The target was a THAP-type domain-containing protein from Nitrospirota: MHDLTCLIKGCQARVYAPAGTHSICREHFLNFLTWRRRKGPQMFLKYAGMTMEERDPFVAEWANTIRVEEVPTAAVPKS

The starting antibody Fv, numbered sequentially along each chain, was: VH: QVKLVESGGGVVQPGRSLRLSCEASGFTSDDDHDHWVRQAPGKGLEWVAVIADSPSVKYYADSVKGRFTISRDNSKNTVFMQMDSLRAEDTAVYYCHRVSGRNSYILDYWGQGTLVTVSS VL: DIQMTQSPSTLSASVGDRVTITCRASQSVVEWLAWYQQKAGKAPKLLIYKASTLQSGVPSRFSGSGSETDFTLTISSLQPDDVATYYCQQLFDPPFTFGQGTKVEIK

Predicted starting complex, target first:
């Protein structure tokens, strides 16, 4: 059972860890950890105790800061 | 208007245990994080432990890991620190420190401290 | 662990002098640094949060600046009531370590 994909659009790396109700690869996991620490102790401590659903808004906020290099057009069709 | 009062300090021999309490009066919030900070006589401040708003989230200084346990009752009115296997170097005034608030504005509250003396 | 180094250890100045205390972190703490004042026999009191945010009720002669690894607490005009020991604390990564303190005295 290896069906989950990294939340970050365009990322093809293997899933490593949950991020809220989603999944992310190892490199994005470390990036997100760094992002949470940079937001300060109140948020860092609060997030650690949240449910998956409670975490989703923070995951979304972080994900919106990520720019993944454009992959070849065959791999990422435009709708 | 939060007031913190520590208790449970005293004189004990090495290897013994003490349980510190910190009683809070006044308003509590959803974003209260509680710390223990200690100060050995004539020395600077040393951070010891934190318990977050969610009580399962805890961190400790390396010097106390495995020996000290921070906890808090369900009402958030009392913070505890169970101190086991006490050593002479644990001798200090122990302060409880509540940090409330979010983002760019916080409120901090300190107790008066309780003295723990560990000597043979 | 992140080490916090304060300078100077002791500072003696006259009433009205501008006083500057520095705090250096062994690695970046971004802006997550607090300054505390502690008078003899008393609990510490928070002066500055998030490097530069002055707490309510703290006199405006106190200010904080800096980011990443280098931080400064400034008292624009030293007053007798400011005789105390001052500590920085990083709040970026637990353990949330303090600096060793700076004792401020009046000449």
């Amino acid at each position: 059972m290896h069906d989950l994909t990294c939340l970050i659009k365009g990322c093809q790396a293997r899933v490593y860890a949950p991020a809220g109700t989603h999944s992310i690869c190892r490199e994005h996991f470390l990036n997100f950890l760094t992002w949470r620490r940079r937001k300060g102790p109140q948020m860092f401590l609060k997030y650690a105790g949240m449910t998956m659903e409670e975490r989703d808004p923070f995951v979304a906020e972080w994900a919106n800061t990520i720019r993944v290099e454009e992959v070849p057009t065959a791999a990422v069709p435009k709708s | 208007q939060v007031k913190l009062v520590e208790s449970g300090g005293g004189v004990v021999q090495p290897g013994r245990s003490l349980r510190l309490s910190c009683e809070a009066s006044g308003f509590t919030s959803d974003d209260d994080h509680d710390h223990w900070v200690r100060q050995a006589p004539g020395k600077g401040l040393e951070w010891v432990a934190v318990i977050a708003d969610s009580p399962s989230v805890k961190y400790y200084a390396d010097s106390v890991k495995g020996r000290f346990t921070i906890s808090r009752d369900n009402s958030k009115n009392t913070v505890f620190m169970q101190m086991d296997s006490l050593r002479a170097e644990d001798t200090a005034v122990y302060y409880c420190h509540r940090v409330s608030g979010r983002n760019s504005y916080i409120l901090d509250y300190w107790g008066q401290g309780t003295l723990v003396t560990v000597s043979s | 662990d992140i080490q916090m180094t304060q300078s100077p250890s002791t500072l003696s100045a006259s009433v009205g002098d501008r006083v500057t205390i520095t705090c250096r972190a062994s690695q970046s703490v971004v802006e997550w640094l607090a300054w505390y004042q502690q008078k003899a026999g008393k609990a510490p009191k928070l002066l500055i949060y998030k490097a530069s945010t002055l707490q309510s009720g703290v006199p405006s002669r106190f200010s904080g600046s800096g980011s990443e690894t280098d931080f400064t607490l400034t008292i624009s005009s030293l007053q007798p009531d400011d005789v105390a020991t001052y500590y920085c604390q990083q709040l970026f990564d637990p353990p949330f370590t303090f600096g060793q303190g700076t004792k401020v005295e009046i000449k």

All structures, and every verdict on whether binding rose, fell or held, were computed rather than measured.

## Variant 1: heavy H33N

The predicted consequence of heavy H33N was stronger binding. In CDR-H1, the histidine had rested against target Q42 and L45. Asparagine kept the L45 contact and formed a hydrogen bond to Q42. Side-chain amides can both donate and accept hydrogen bonds, which probably made asparagine a good partner for this glutamine. The variant became the running best.

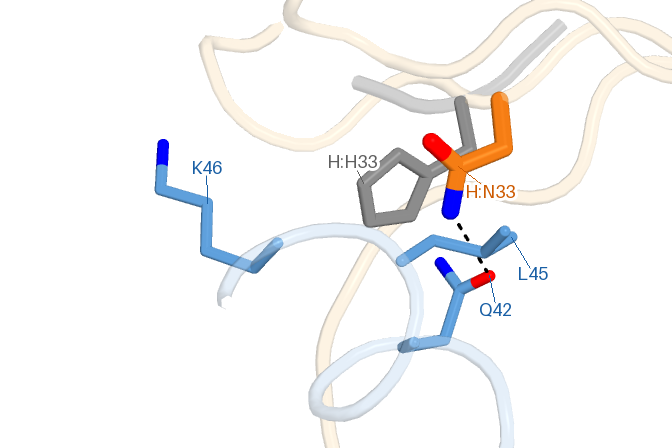
Heavy H33N, with the old side chain gray, the new one orange, and target Q42, L45 and K46 blue. Here and below, any dashes link polar atoms that lie close in one sampled model; a bond that most other predictions lack is treated as absent in the text.

## Variant 2: heavy A52V and S100G, light W32K

Together, heavy A52V, heavy S100G and light W32K appeared to impair predicted binding severely. No reliable complex emerged, and the variant was dropped. Heavy A52 and S100 had only grazed the target, whereas light W32 in CDR-L1 had lain along target R38 through P41 and hydrogen-bonded to the R38 backbone. Losing that broad ring was the likeliest cause, although the replacements were not separated.

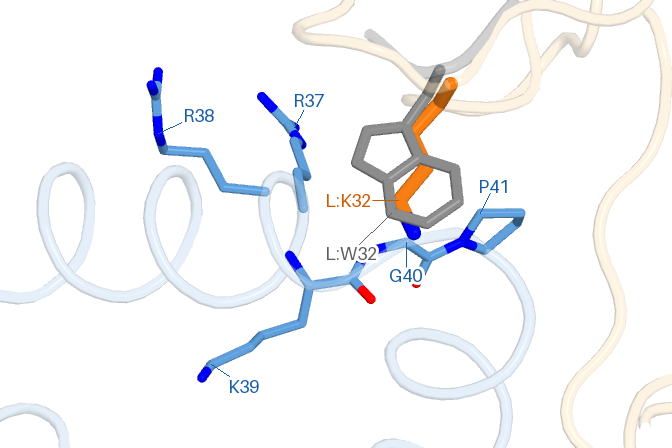
Light W32K, laid onto the earlier pose beside target R37 through P41.

## Variant 3: heavy D31T and Y59V, light L91F

Scoring placed heavy D31T, heavy Y59V and light L91F far below the running best in predicted binding. Heavy D31 had made a salt bridge with target K46 and a backbone hydrogen bond to Q42, while heavy Y59 had touched target L45 and light L91 target P41. Threonine cannot form that salt bridge, and valine lacks tyrosine's reach, but without a dependable pose these remained only possible causes. None of the three was kept.

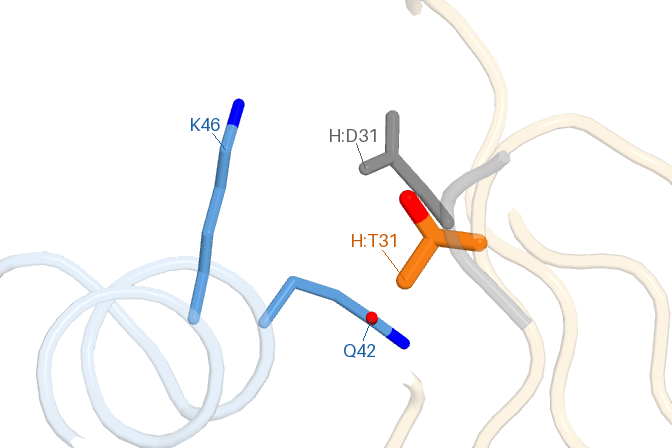
Heavy D31T near target Q42 and K46.

## Variant 4: light L91F

Against the running best, light L91F alone lost on predicted affinity and was discarded. Both side chains at this CDR-L3 position met target P41, and light E68 even gained a salt bridge with target R38, so the contacts did not explain the loss. The rigid ring may have fitted less comfortably than leucine. The drop was smaller than in variant 3, suggesting that the heavy replacements there had added harm.

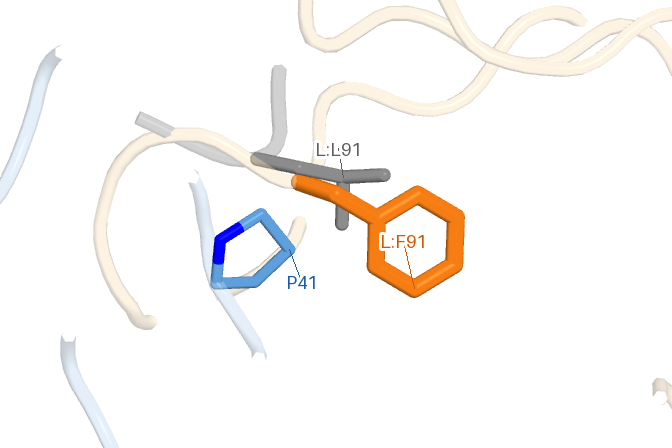
Light L91F beside target P41.

## Variant 5: heavy V57T and V99F, light Y49F

The computed consequence of heavy V57T, heavy V99F and light Y49F was much weaker binding. Heavy V57 in CDR-H2 had sat against target A48, which the more polar threonine only brushed. Heavy V99 in CDR-H3 had engaged target Q42 through packing and a backbone hydrogen bond, but phenylalanine hardly touched it. Light framework position 49 lost its faint contact too. The loosening at the heavy positions plausibly mattered most, and the running best stood.

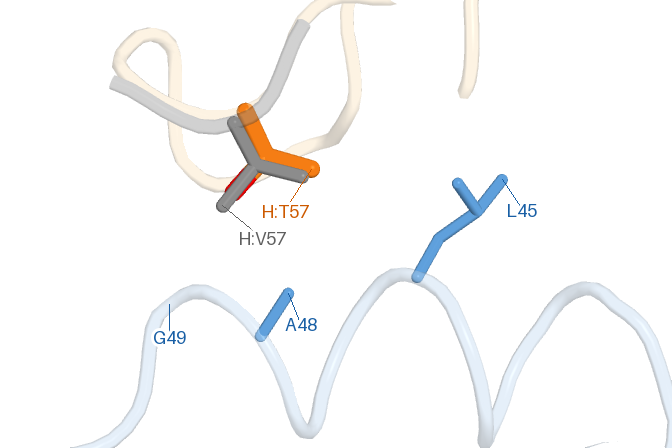
Heavy V57T with target L45, A48 and G49.

## Variant 6: light D93R

Light D93R appeared to have little effect on predicted binding. The CDR-L3 aspartate had formed a salt bridge with target R37; arginine still lay against R37 but brought two positive charges together. Tolerance of this reversal suggested that the bridge contributed little, as is common for charge pairs exposed to water. Aspartate was retained.

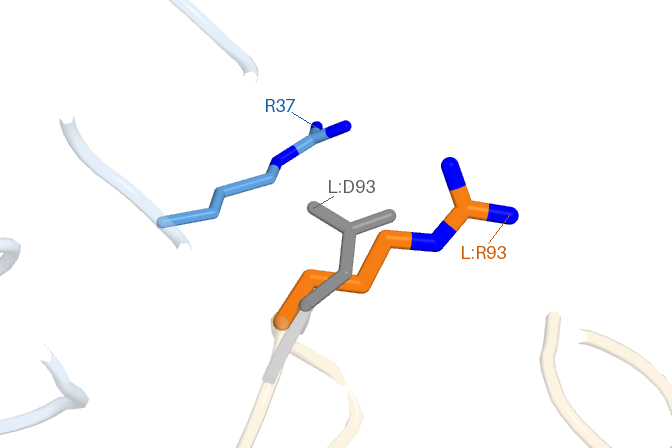
Light D93R next to target R37.

## Variant 7: light L91K

Scoring of light L91K put its predicted binding far below the running best. The leucine had pressed against target P41, and with lysine the antibody could not be placed with confidence. Burying a charge against a nonpolar proline ring was probably costly. Taken with variant 4, this pointed to a need for a moderately sized hydrophobic side chain, and leucine stayed.

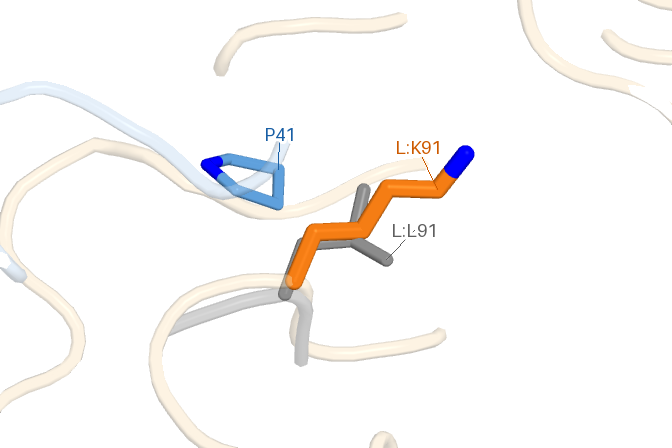
Light L91K, superimposed on the earlier pose, with target P41.

## Variant 8: heavy G101H, light W32S and F92S

The variant carrying heavy G101H, light W32S and light F92S lost to the running best on computed affinity. At light 32, serine hydrogen-bonded to the target R37 backbone but gave up tryptophan's broad coverage. At light 92, packing against target R37 and R38 dwindled to glancing contacts. Heavy H101 leaned on target Q42 in place of glycine's backbone hydrogen bond. New contacts from heavy D31 to target Q42 and light F96 to target L45 apparently could not make up for two missing rings, and the variant was set aside.

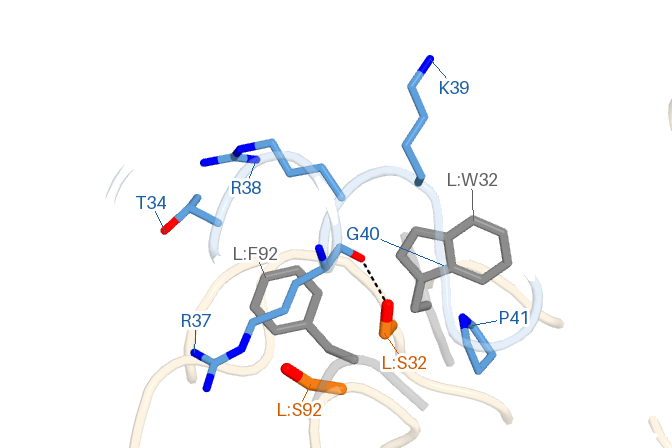
Light W32S and F92S with target T34 and R37 through P41.

## Variant 9: light F96Y

The modelled consequence of light F96Y was stronger binding. Both rings at this CDR-L3 position rested on target P41, so the contacts offered no clear explanation. The added hydroxyl may have suited partly polar surroundings, though no new hydrogen bond to the target was seen. The replacement joined heavy H33N in the running best.

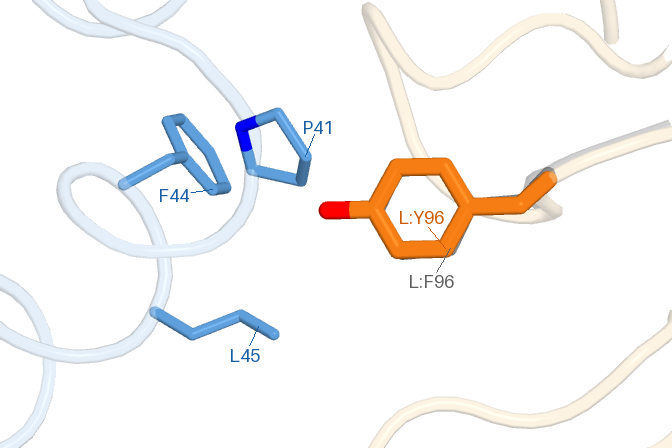
Light F96Y near target P41, F44 and L45.

## Variant 10: heavy P55G and S56R, light F92Y

Heavy P55G, heavy S56R and light F92Y appeared to leave predicted binding about unchanged. In CDR-H2, heavy position 55 still made no lasting contact, while R56 gained a hydrogen bond to the target G49 backbone. Light Y92 met target R37 and R38 as phenylalanine had. Heavy V50 and A52 settled against target L45, but light W32 stopped packing against R38. Gains and losses may have cancelled, and nothing was carried forward.

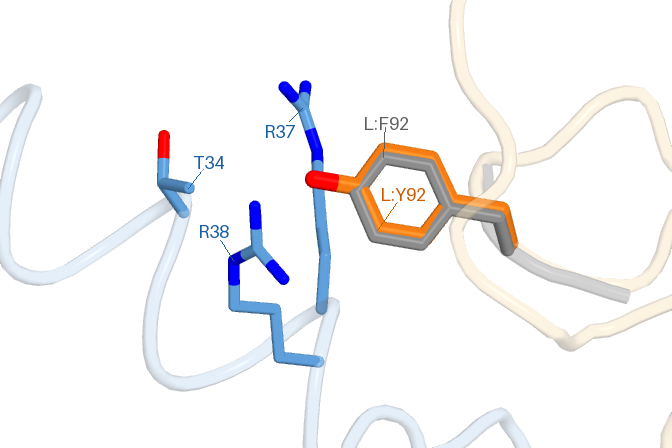
Light F92Y with target T34, R37 and R38.

## Variant 11: light W32D

Scoring placed light W32D far below the running best in expected binding, and no trustworthy pose was found. An acid might have seemed a natural partner for target R38 and K39. Tryptophan, however, had covered that stretch with its flat ring and hydrogen-bonded to the R38 backbone, and aspartate has neither the surface nor a side-chain donor. Shape seemed to matter more here than opposite charge, and tryptophan remained.

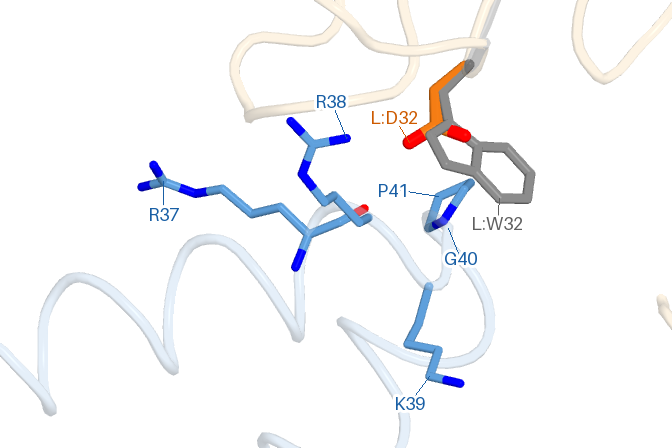
Light W32D, overlaid on the earlier pose, with target R37 through P41.

## Variant 12: heavy D30S and G101Y, light F92Y

Against the running best, the variant with heavy D30S, heavy G101Y and light F92Y won on predicted affinity. Heavy G101 in CDR-H3 had by now only skimmed target Q42, whereas tyrosine lay against it, and heavy D31 gained a hydrogen bond to the same glutamine. Light Y92 preserved the contacts with target R37 and R38, and heavy position 30 had no stable contact before or after.

In exchange, heavy N33 lost its hydrogen bond to Q42, light W32 its packing against R38, and light Y96 its packing against target P41. The new arrangement around Q42 was a plausible source of the gain, but no replacement was isolated. All three entered the running best.

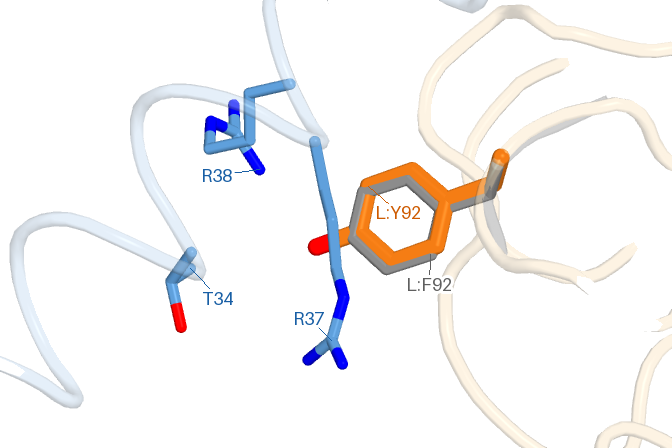
Light F92Y beside target T34, R37 and R38.

## Variant 13: heavy A52K and Y101T, light Y96I

The predicted consequence of heavy A52K, heavy Y101T and light Y96I was far weaker binding. Lysine put a long, charged side chain where alanine had just reached hydrophobic target L45. The other replacements removed one ring from target Q42 and another from near P41, F44 and L45. Any of these could have hurt, and there was no credible complex to inspect. The variant was dropped.

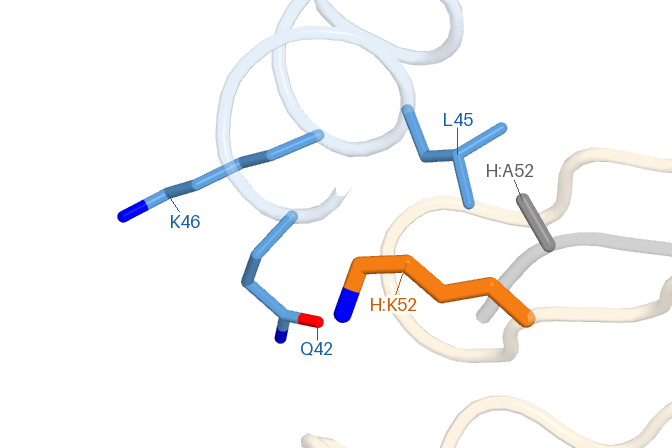
Heavy A52K near target Q42, L45 and K46.

## Variant 14: light Y92P

Light Y92P appeared to impair modelled binding. Proline kept tyrosine's contact with target R37 but not with R38. Light W32 also lost its hydrogen bond to the R38 backbone and its contact with target K39, and heavy D31 lost its hydrogen bond to target Q42. Fresh heavy-chain packing against target L45 and P41 did not compensate. Proline's smaller surface and constrained backbone may have shifted the whole fit, and tyrosine was kept.

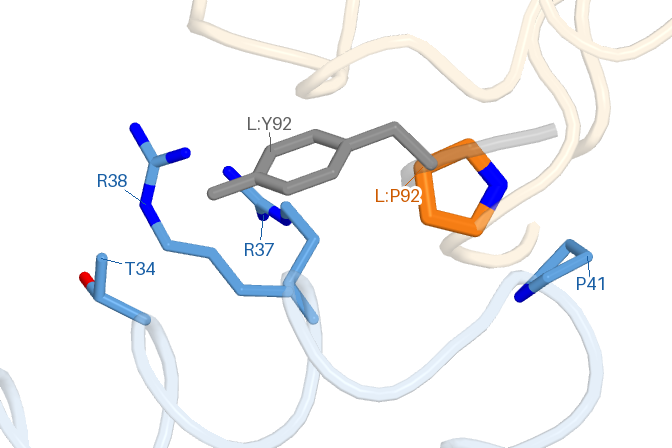
Light Y92P with target T34, R37, R38 and P41.

## Variant 15: heavy Y59W

Scoring of heavy Y59W left it about level with the running best in predicted binding. The larger CDR-H2 ring kept the contact with target L45 and extended to F44. Either aromatic seemed sufficient for this hydrophobic patch, and the tyrosine stayed.

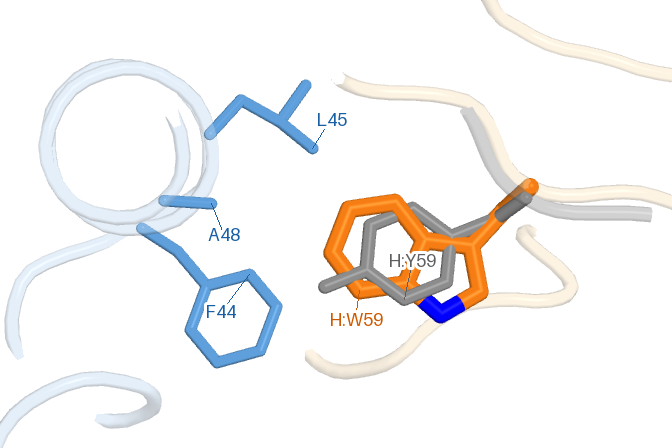
Heavy Y59W beside target F44, L45 and A48.

## Variant 16: light P94V

Against the running best, light P94V roughly tied on computed affinity and was not adopted. The CDR-L3 proline had touched target F44, while valine made no persistent contact. As in variant 15, contact with F44 seemed to count for little.

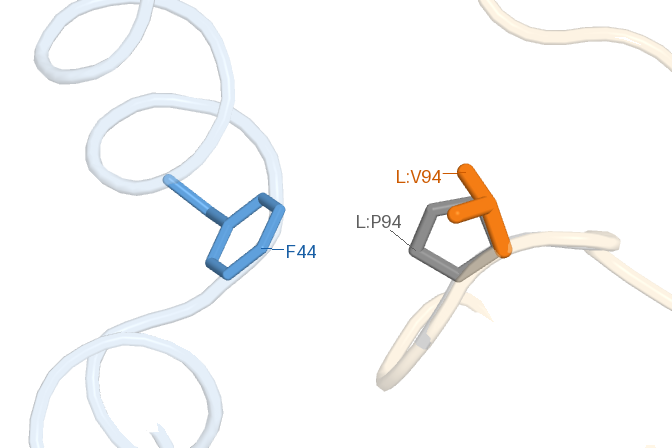
Light P94V near target F44.

## The resulting design

The overall best was variant 12, carrying heavy D30S, H33N and G101Y with light F92Y and F96Y. It was predicted to bind far better than the start, with a confidently modelled interface.

Its sequence was: VH: QVKLVESGGGVVQPGRSLRLSCEASGFTSSDDNDHWVRQAPGKGLEWVAVIADSPSVKYYADSVKGRFTISRDNSKNTVFMQMDSLRAEDTAVYYCHRVSYRNSYILDYWGQGTLVTVSS VL: DIQMTQSPSTLSASVGDRVTITCRASQSVVEWLAWYQQKAGKAPKLLIYKASTLQSGVPSRFSGSGSETDFTLTISSLQPDDVATYYCQQLYDPPYTFGQGTKVEIK

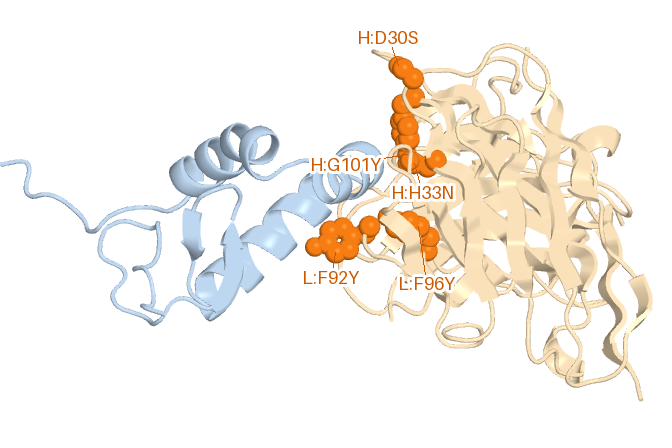
The whole final complex, with the target pale blue, the binder pale orange, and side chains that differ from the start as orange spheres.

## What this target wanted from a binder

The predictions favored broad packing across the mostly helical target surface from R37 to G49. On the light chain, the clearest preferences were tryptophan at 32 along target R38 through P41, leucine at 91 against P41, and an aromatic ring at 92 against R37 and R38. Tyrosine was also preferred to phenylalanine at light 96.

On the heavy chain, the predictions favored asparagine over histidine at 33, beside target Q42 and L45. Support for the other positions came largely from combined replacements and was less certain: an acid at 31 for target K46 and Q42, tyrosine at 101 against Q42, an aromatic at 59 over L45, and a small hydrophobic side chain at 57 against A48.

The changes to avoid, by these predictions, were a charge at light 32 or 91, phenylalanine at light 91, and proline at light 92. Light 93 and 94 tolerated the replacements tried. Although the site was rich in arginine and lysine, well-fitted rings and nonpolar side chains seemed to matter more than simply matching its charge.